User: The target is a YCII-related domain-containing protein from Actinomycetes, possibly just one domain of it.

Target sequence: MSVGIFIHWKFKVVSDDELFKHADLLTEALLEQERCTPEVKDSAVSADRGGAVVEIELSVEAASEDEALAVGQSAVRAALHASGWGTPQWPTHNEMRSLLPTDLETTPLGHP

Starting nanobody, numbered sequentially along the chain: QVQLQESGGGLVQAGGSLRLSCAASGRTLSRLFIGWFRQAPGTEREFVAAIRWRSGRTYYADSVKGRFTISIDKAKNTVYLQMNSLKPEDTAVYYCAASRVNSYYGGYDYWGQGTQVTVSS

Expert: All structures and binding outcomes here are computed predictions, and none has been measured.

User: My colleague and I disagree about whether R54→P binds more poorly than the starting design. Does it?

Expert: Yes, it is predicted to bind far more poorly. The binder's R54, in CDR2, forms salt bridges with the target's E34 and D42, and with proline no reliable complex emerges. Proline cannot donate a hydrogen bond and restricts the backbone, either of which could unsettle this loop.

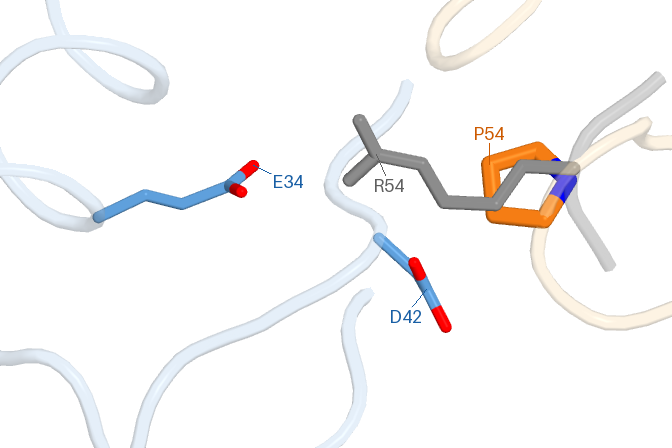
R54→P beside target E34 and D42, with the old side chain gray, the new one orange and target residues blue. Each close-up shows one of several predicted models, with close polar atoms joined by dashes; the discussion ignores those that don't recur across predictions.

User: Should S103→D be considered a gain-of-binding variant?

Expert: Yes, it gains predicted binding. This CDR3 position keeps its contact with the target's F20, and the aspartate adds a salt bridge to target R49, a plausible source of the gain. In CDR1, binder R31 and F33 also pick up contacts with target L31 and V45, respectively. This variant becomes the working design.

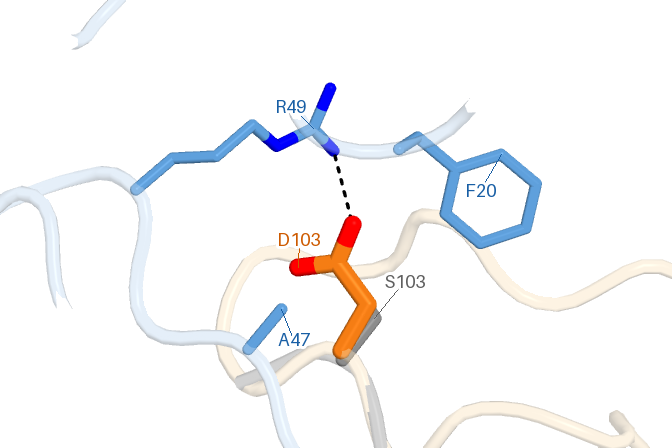
S103→D with target F20, A47 and R49.

User: Is the S99→E variant worth pursuing for binding?

Expert: No, it is expected to bind much worse, with no dependable placement on the target. The binder's S99 makes no lasting target contact, so lost contacts cannot explain this. A longer, charged side chain at the base of CDR3 may disturb the loop's shape.

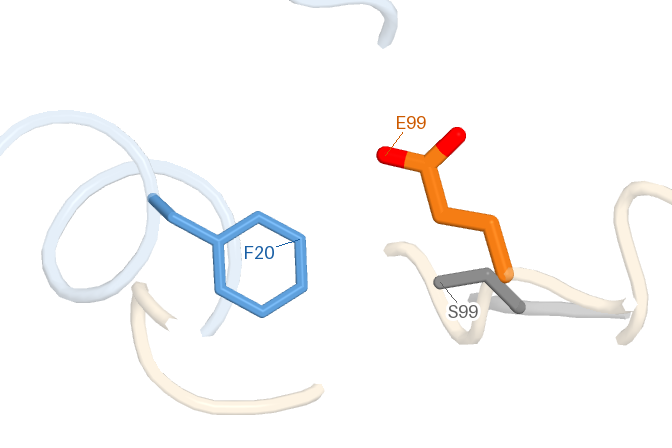
S99→E laid onto the earlier design's pose, with target F20.

User: What does Y104→K do to binding?

Expert: It weakens predicted binding. The binder's Y104 lies against target S46 and D48 and shares a backbone hydrogen bond with A47. Lysine makes a salt bridge to D48 but gives up the other two residues.

CDR2 shifts as well. Binder R52 gains contacts with target D42 and E57, while binder R57 loses target F6 and E105, and binder Y59 stops resting on target E57. The new charge pairs apparently do not make up for the altered fit.

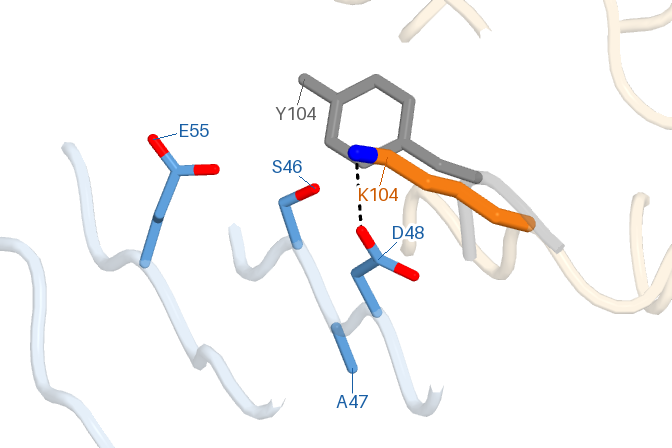
Y104→K with target S46, A47, D48 and E55.

User: A colleague asks whether R57→I binds more poorly or more strongly than the working design. Which is it?

Expert: Far more poorly, by prediction, and the complex no longer settles into a credible arrangement. The binder's R57, in CDR2, rests on target F6 and forms a salt bridge with E105. Isoleucine is hydrophobic enough for F6, but probably lacks the reach and charge to serve both partners.

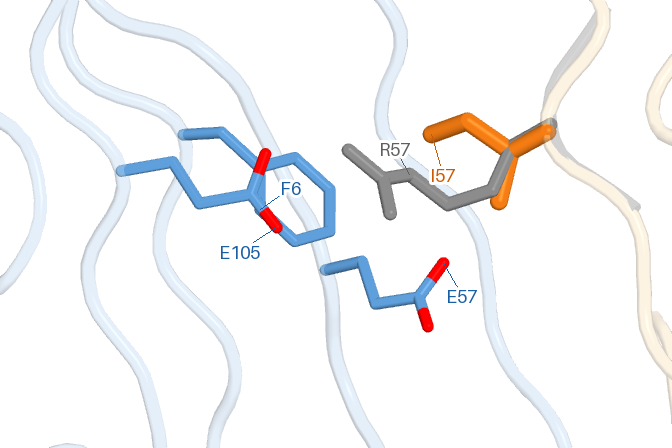
R57→I laid onto the earlier design's pose, with target F6, E57 and E105.

User: Does Y105→E count as a gain-of-binding substitution?

Expert: No, it loses a great deal of predicted binding. The binder's Y105, in CDR3, sits against target R49 and G50, whereas the glutamate variant has no trustworthy docked position. Although R49 is positive, target D48 is next door and may repel another acid.

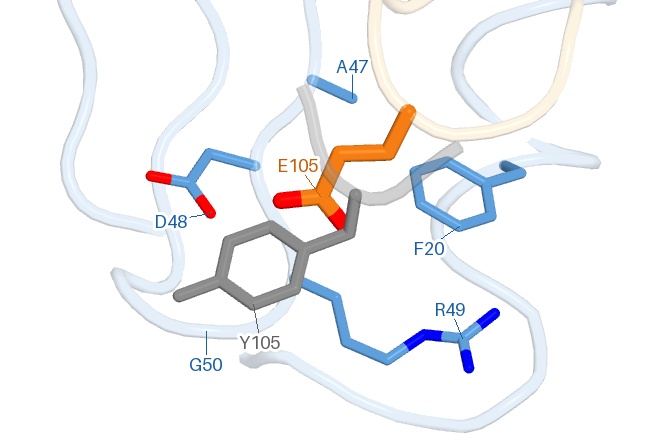
Y105→E with target F20, A47, D48, R49 and G50.

User: Is R100→E worth pursuing?

Expert: No, modelled binding is far worse, and no convincing complex forms. The binder's R100, in CDR3, makes salt bridges to D24 and E28 on a target helix. Reversing its charge likely turns both attractions into repulsions.

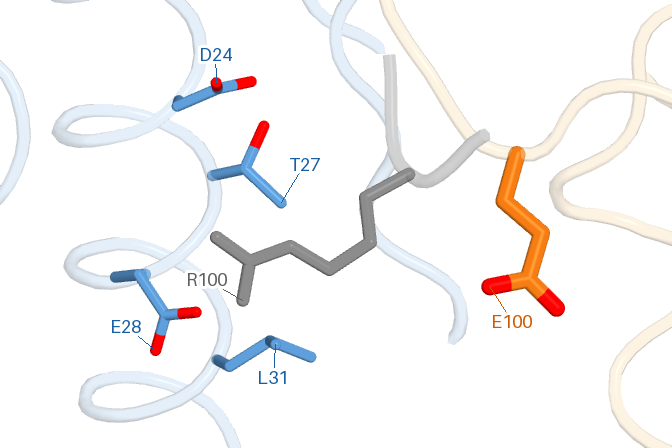
R100→E with target D24, T27, E28 and L31.

User: How does Y104→I affect binding?

Expert: It weakens predicted binding sharply, leaving the binder without a reliable placement. Isoleucine branches close to the backbone and may be unable to lie along target S46 and D48 while preserving the backbone bond to A47. With lysine also falling short, tyrosine's flat ring seems to matter.

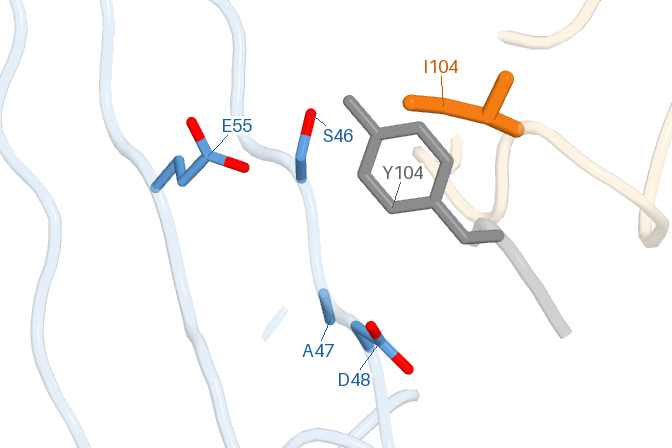
Y104→I with target S46, A47, D48 and E55.

User: My colleague wonders how V101→L compares with the working design. Does it bind more poorly?

Expert: Yes, much more poorly in the prediction, which finds no dependable binding mode. The binder's V101, in CDR3, nestles against A23 on the target helix and V45 on a strand. Leucine is similarly hydrophobic, and the contacts do not explain so large a loss.

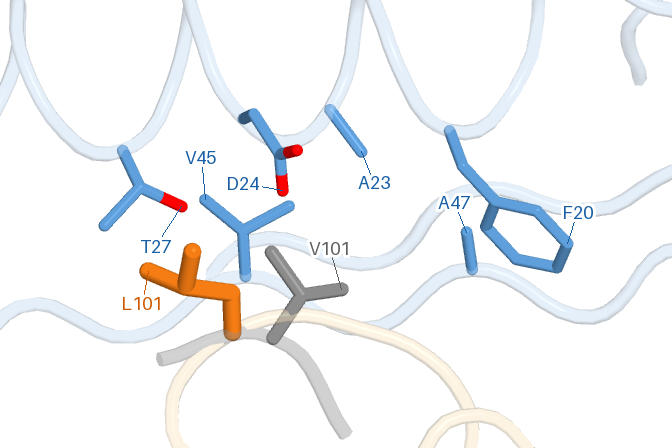
V101→L with target F20, A23, D24, T27, V45 and A47.

User: Should D103→W be considered a gain-of-binding variant?

Expert: No, it suffers a large predicted loss, and its position on the target becomes uncertain. The binder's aspartate touches target F20 and pairs with R49. Tryptophan removes that charge and may be too bulky for the space between them.

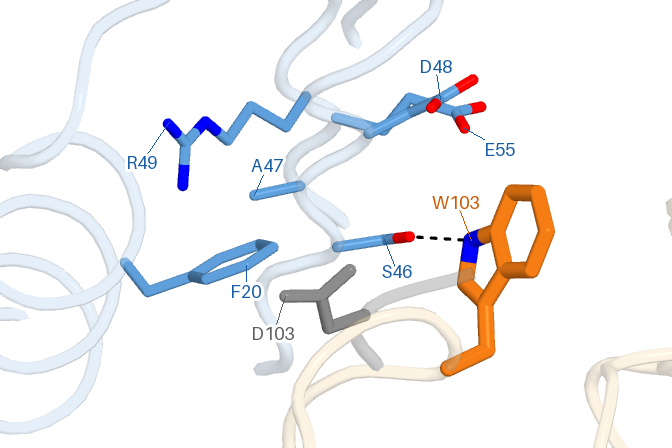
D103→W with target F20, S46, A47, D48, R49 and E55.

User: Is the Y105→S variant worth pursuing for binding?

Expert: Yes, it is predicted to bind better. The tyrosine's packing against target R49 and G50 gives way to a hydrogen bond from serine to the R49 backbone. A small, neutral hydroxyl group seems to suit this target loop better than a ring or an acid. The gain comes even though binder R31 loses a salt bridge to target E34. The working design now carries S103→D and Y105→S.

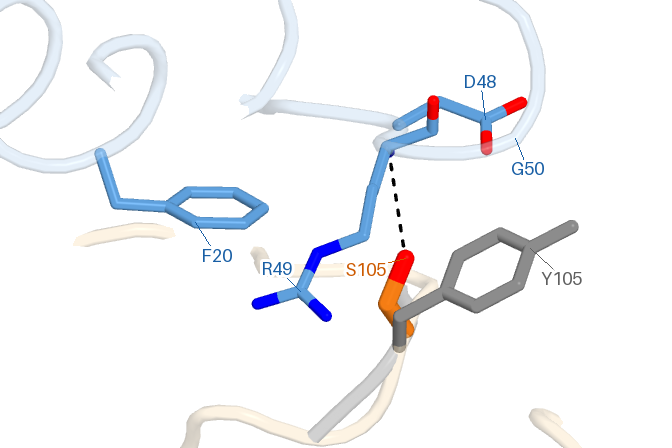
Y105→S with target F20, D48, R49 and G50.

User: What does R54→S do to binding?

Expert: It strengthens predicted binding. In the working design, the binder's R54 merely leans on target D42, without its original salt bridges. Serine hydrogen-bonds to D42, and binder R31 regains its salt bridge with target E34. This suggests that proline's problem is its rigidity or inability to donate a hydrogen bond, more than the missing charge. R54→S joins the working design.

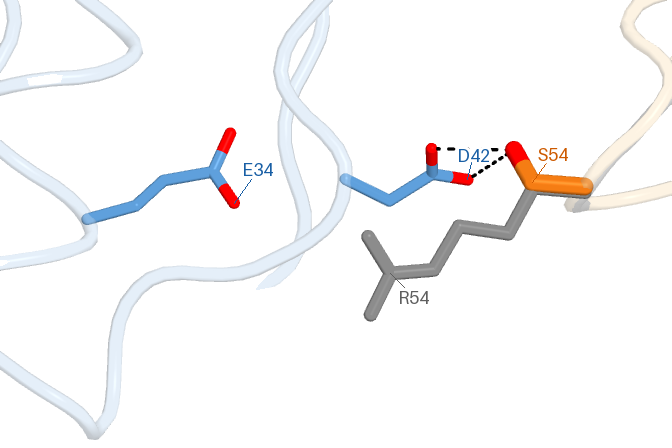
R54→S with target E34 and D42.

User: My colleague and I differ over G106→D. Does it bind more poorly than the working design, or not?

Expert: It is predicted to bind far more poorly, with no well-defined complex. The binder's G106 has no consistent target contact, so the cause may be indirect. Glycine permits backbone angles that other residues resist, and CDR3 may need that freedom.

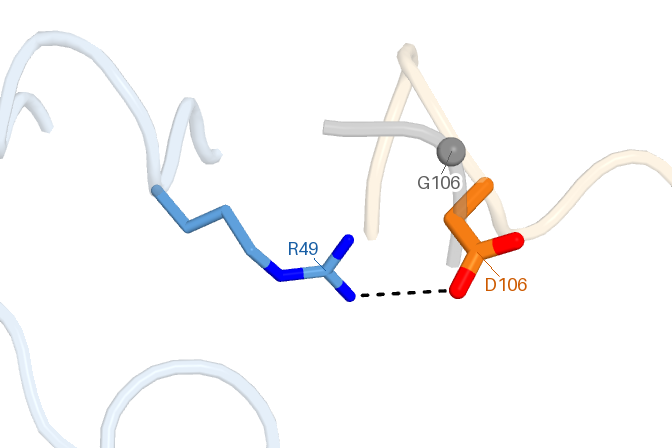
G106→D with target R49.

User: Is V101→Y a gain-of-binding substitution?

Expert: No, its predicted effect is about neutral, so valine stays. Tyrosine keeps the valine's current contacts with target F20, A23 and V45 and adds D24 and A47. Touching more of the target does not necessarily help. Since this large ring is tolerated, size alone cannot account for the leucine result.

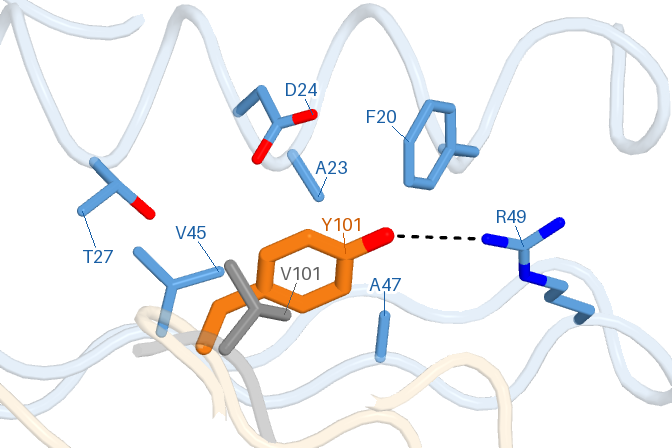
V101→Y with target F20, A23, D24, T27, V45, A47 and R49.

User: Is G107→R worth pursuing?

Expert: Not for binding, which is computed to be about unchanged. The binder's G107, in CDR3, only grazes target F20. Arginine rests against that ring, but binder Y104 loses its contact with target S46, and the two changes may cancel. The working design keeps glycine.

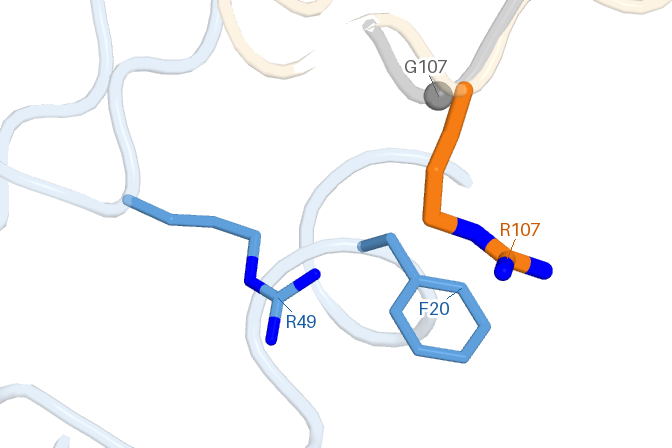
G107→R with target F20 and R49.

User: What does D103→V do to binding?

Expert: It weakens predicted binding. Both residues touch target F20, and the aspartate's salt bridge to R49 is no longer a steady feature of the working design, so the contacts do not explain the drop. A compact acid may still be favored near the positive R49, which would fit the results for serine, tryptophan and valine alike.

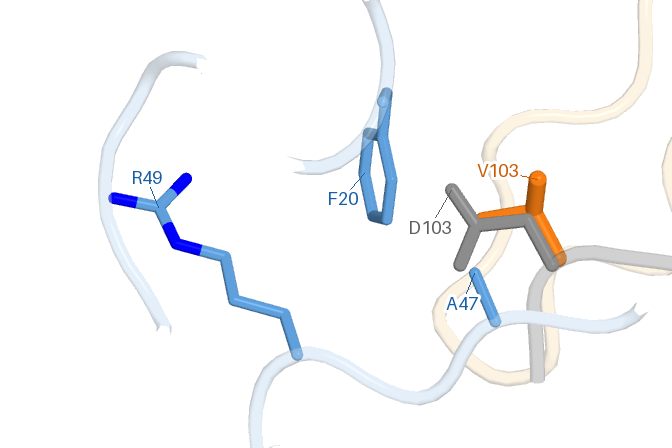
D103→V with target F20, A47 and R49.

User: A colleague asks whether F33→I binds better or worse than the working design. What is your view?

Expert: It is expected to bind far worse. The binder's F33, in CDR1, covers target A44, while isoleucine makes no stable target contact. Binder R52 also loses its salt bridge to target D42 and its hydrogen bond to the S43 backbone, and binder S54 loses its bond to D42. The ring therefore appears to help hold CDR2 in position.

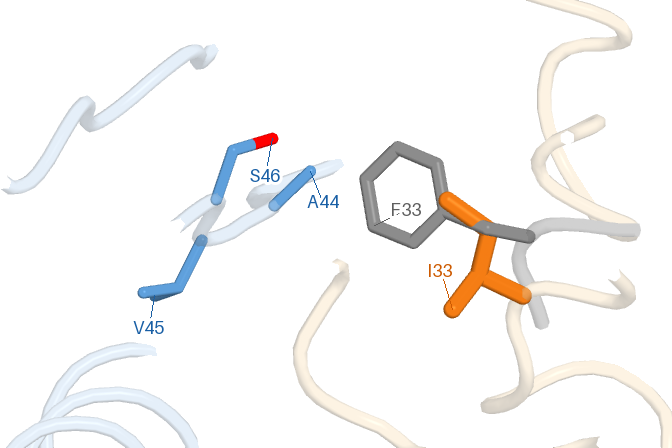
F33→I with target A44, V45 and S46.

User: Should D109→A be considered a gain-of-binding variant?

Expert: No, modelled binding stays about level. The binder's D109, late in CDR3, just brushes target F20, and alanine has no persistent contact. This position seems peripheral, and the substitution is not carried forward.

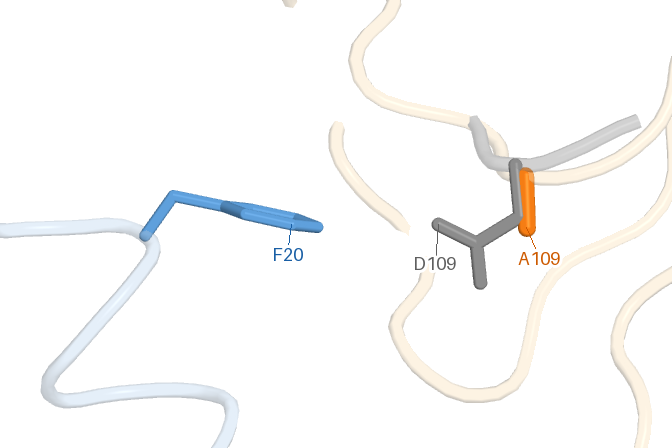
D109→A with target F20.

User: Is the Y59→N variant worth pursuing for binding?

Expert: Not for binding, as the prediction is essentially unchanged. The binder's Y59, in CDR2, lies against target E57 and hydrogen-bonds to it. The shorter asparagine loses both interactions, suggesting that they contribute little. Tyrosine is retained.

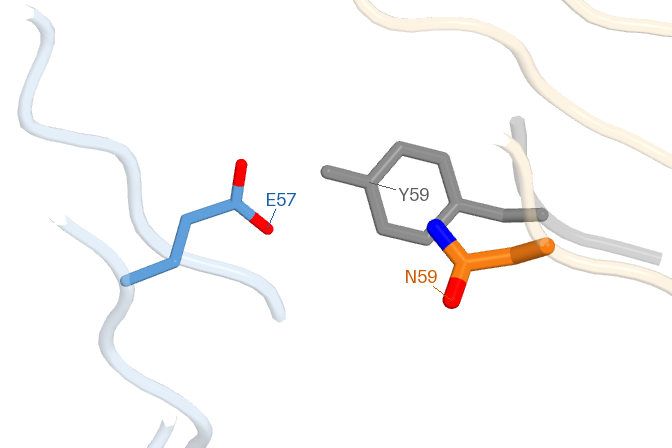
Y59→N with target E57.

User: Which design is best overall?

Expert: The one combining S103→D, Y105→S and R54→S. It is predicted to bind far better than the starting nanobody, although confidence in its modelled interface is only moderate.

Final sequence: QVQLQESGGGLVQAGGSLRLSCAASGRTLSRLFIGWFRQAPGTEREFVAAIRWSSGRTYYADSVKGRFTISIDKAKNTVYLQMNSLKPEDTAVYYCAASRVNDYSGGYDYWGQGTQVTVSS

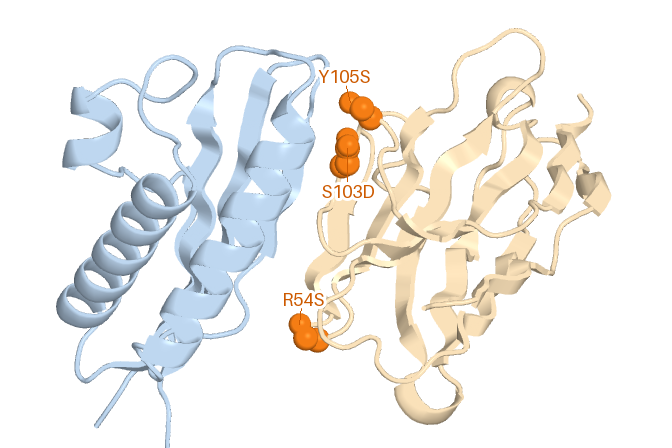
The whole final complex, with the target pale blue, the binder pale orange and the side chains that differ from the start as orange spheres.

User: What does this target want from a binder?

Expert: The predictions favor a CDR3 that runs along the target's strand at V45 to D48. Binder N102, which no variant tests, makes backbone hydrogen bonds to target V45 and A47, and Y104 adds another to A47 with its ring over S46 and D48. Around them, the preferred binder residues are valine or tyrosine at 101, a compact acid at 103 near target F20 and R49, and a small hydroxyl at 105 for the R49 backbone.

They also favor positive side chains facing the target's acids, with binder R100 at E28 and binder R57 at E105. Binder R31 and R52 pair similarly with target E34 and D42, though neither is varied. Binder position 54 does best with serine bonding to target D42, and position 33 with an aromatic ring over target A44. Binder positions 59, 107 and 109 tolerate the substitutions tried, without benefit.

The predictions argue against acids at binder positions 99, 100, 105 and 106, proline at 54, isoleucine at 33, 57 or 104, lysine at 104, leucine at 101, and valine or tryptophan at 103. Binder S99 and G106 appear worth keeping even without steady target contacts, probably because they support the shape of CDR3.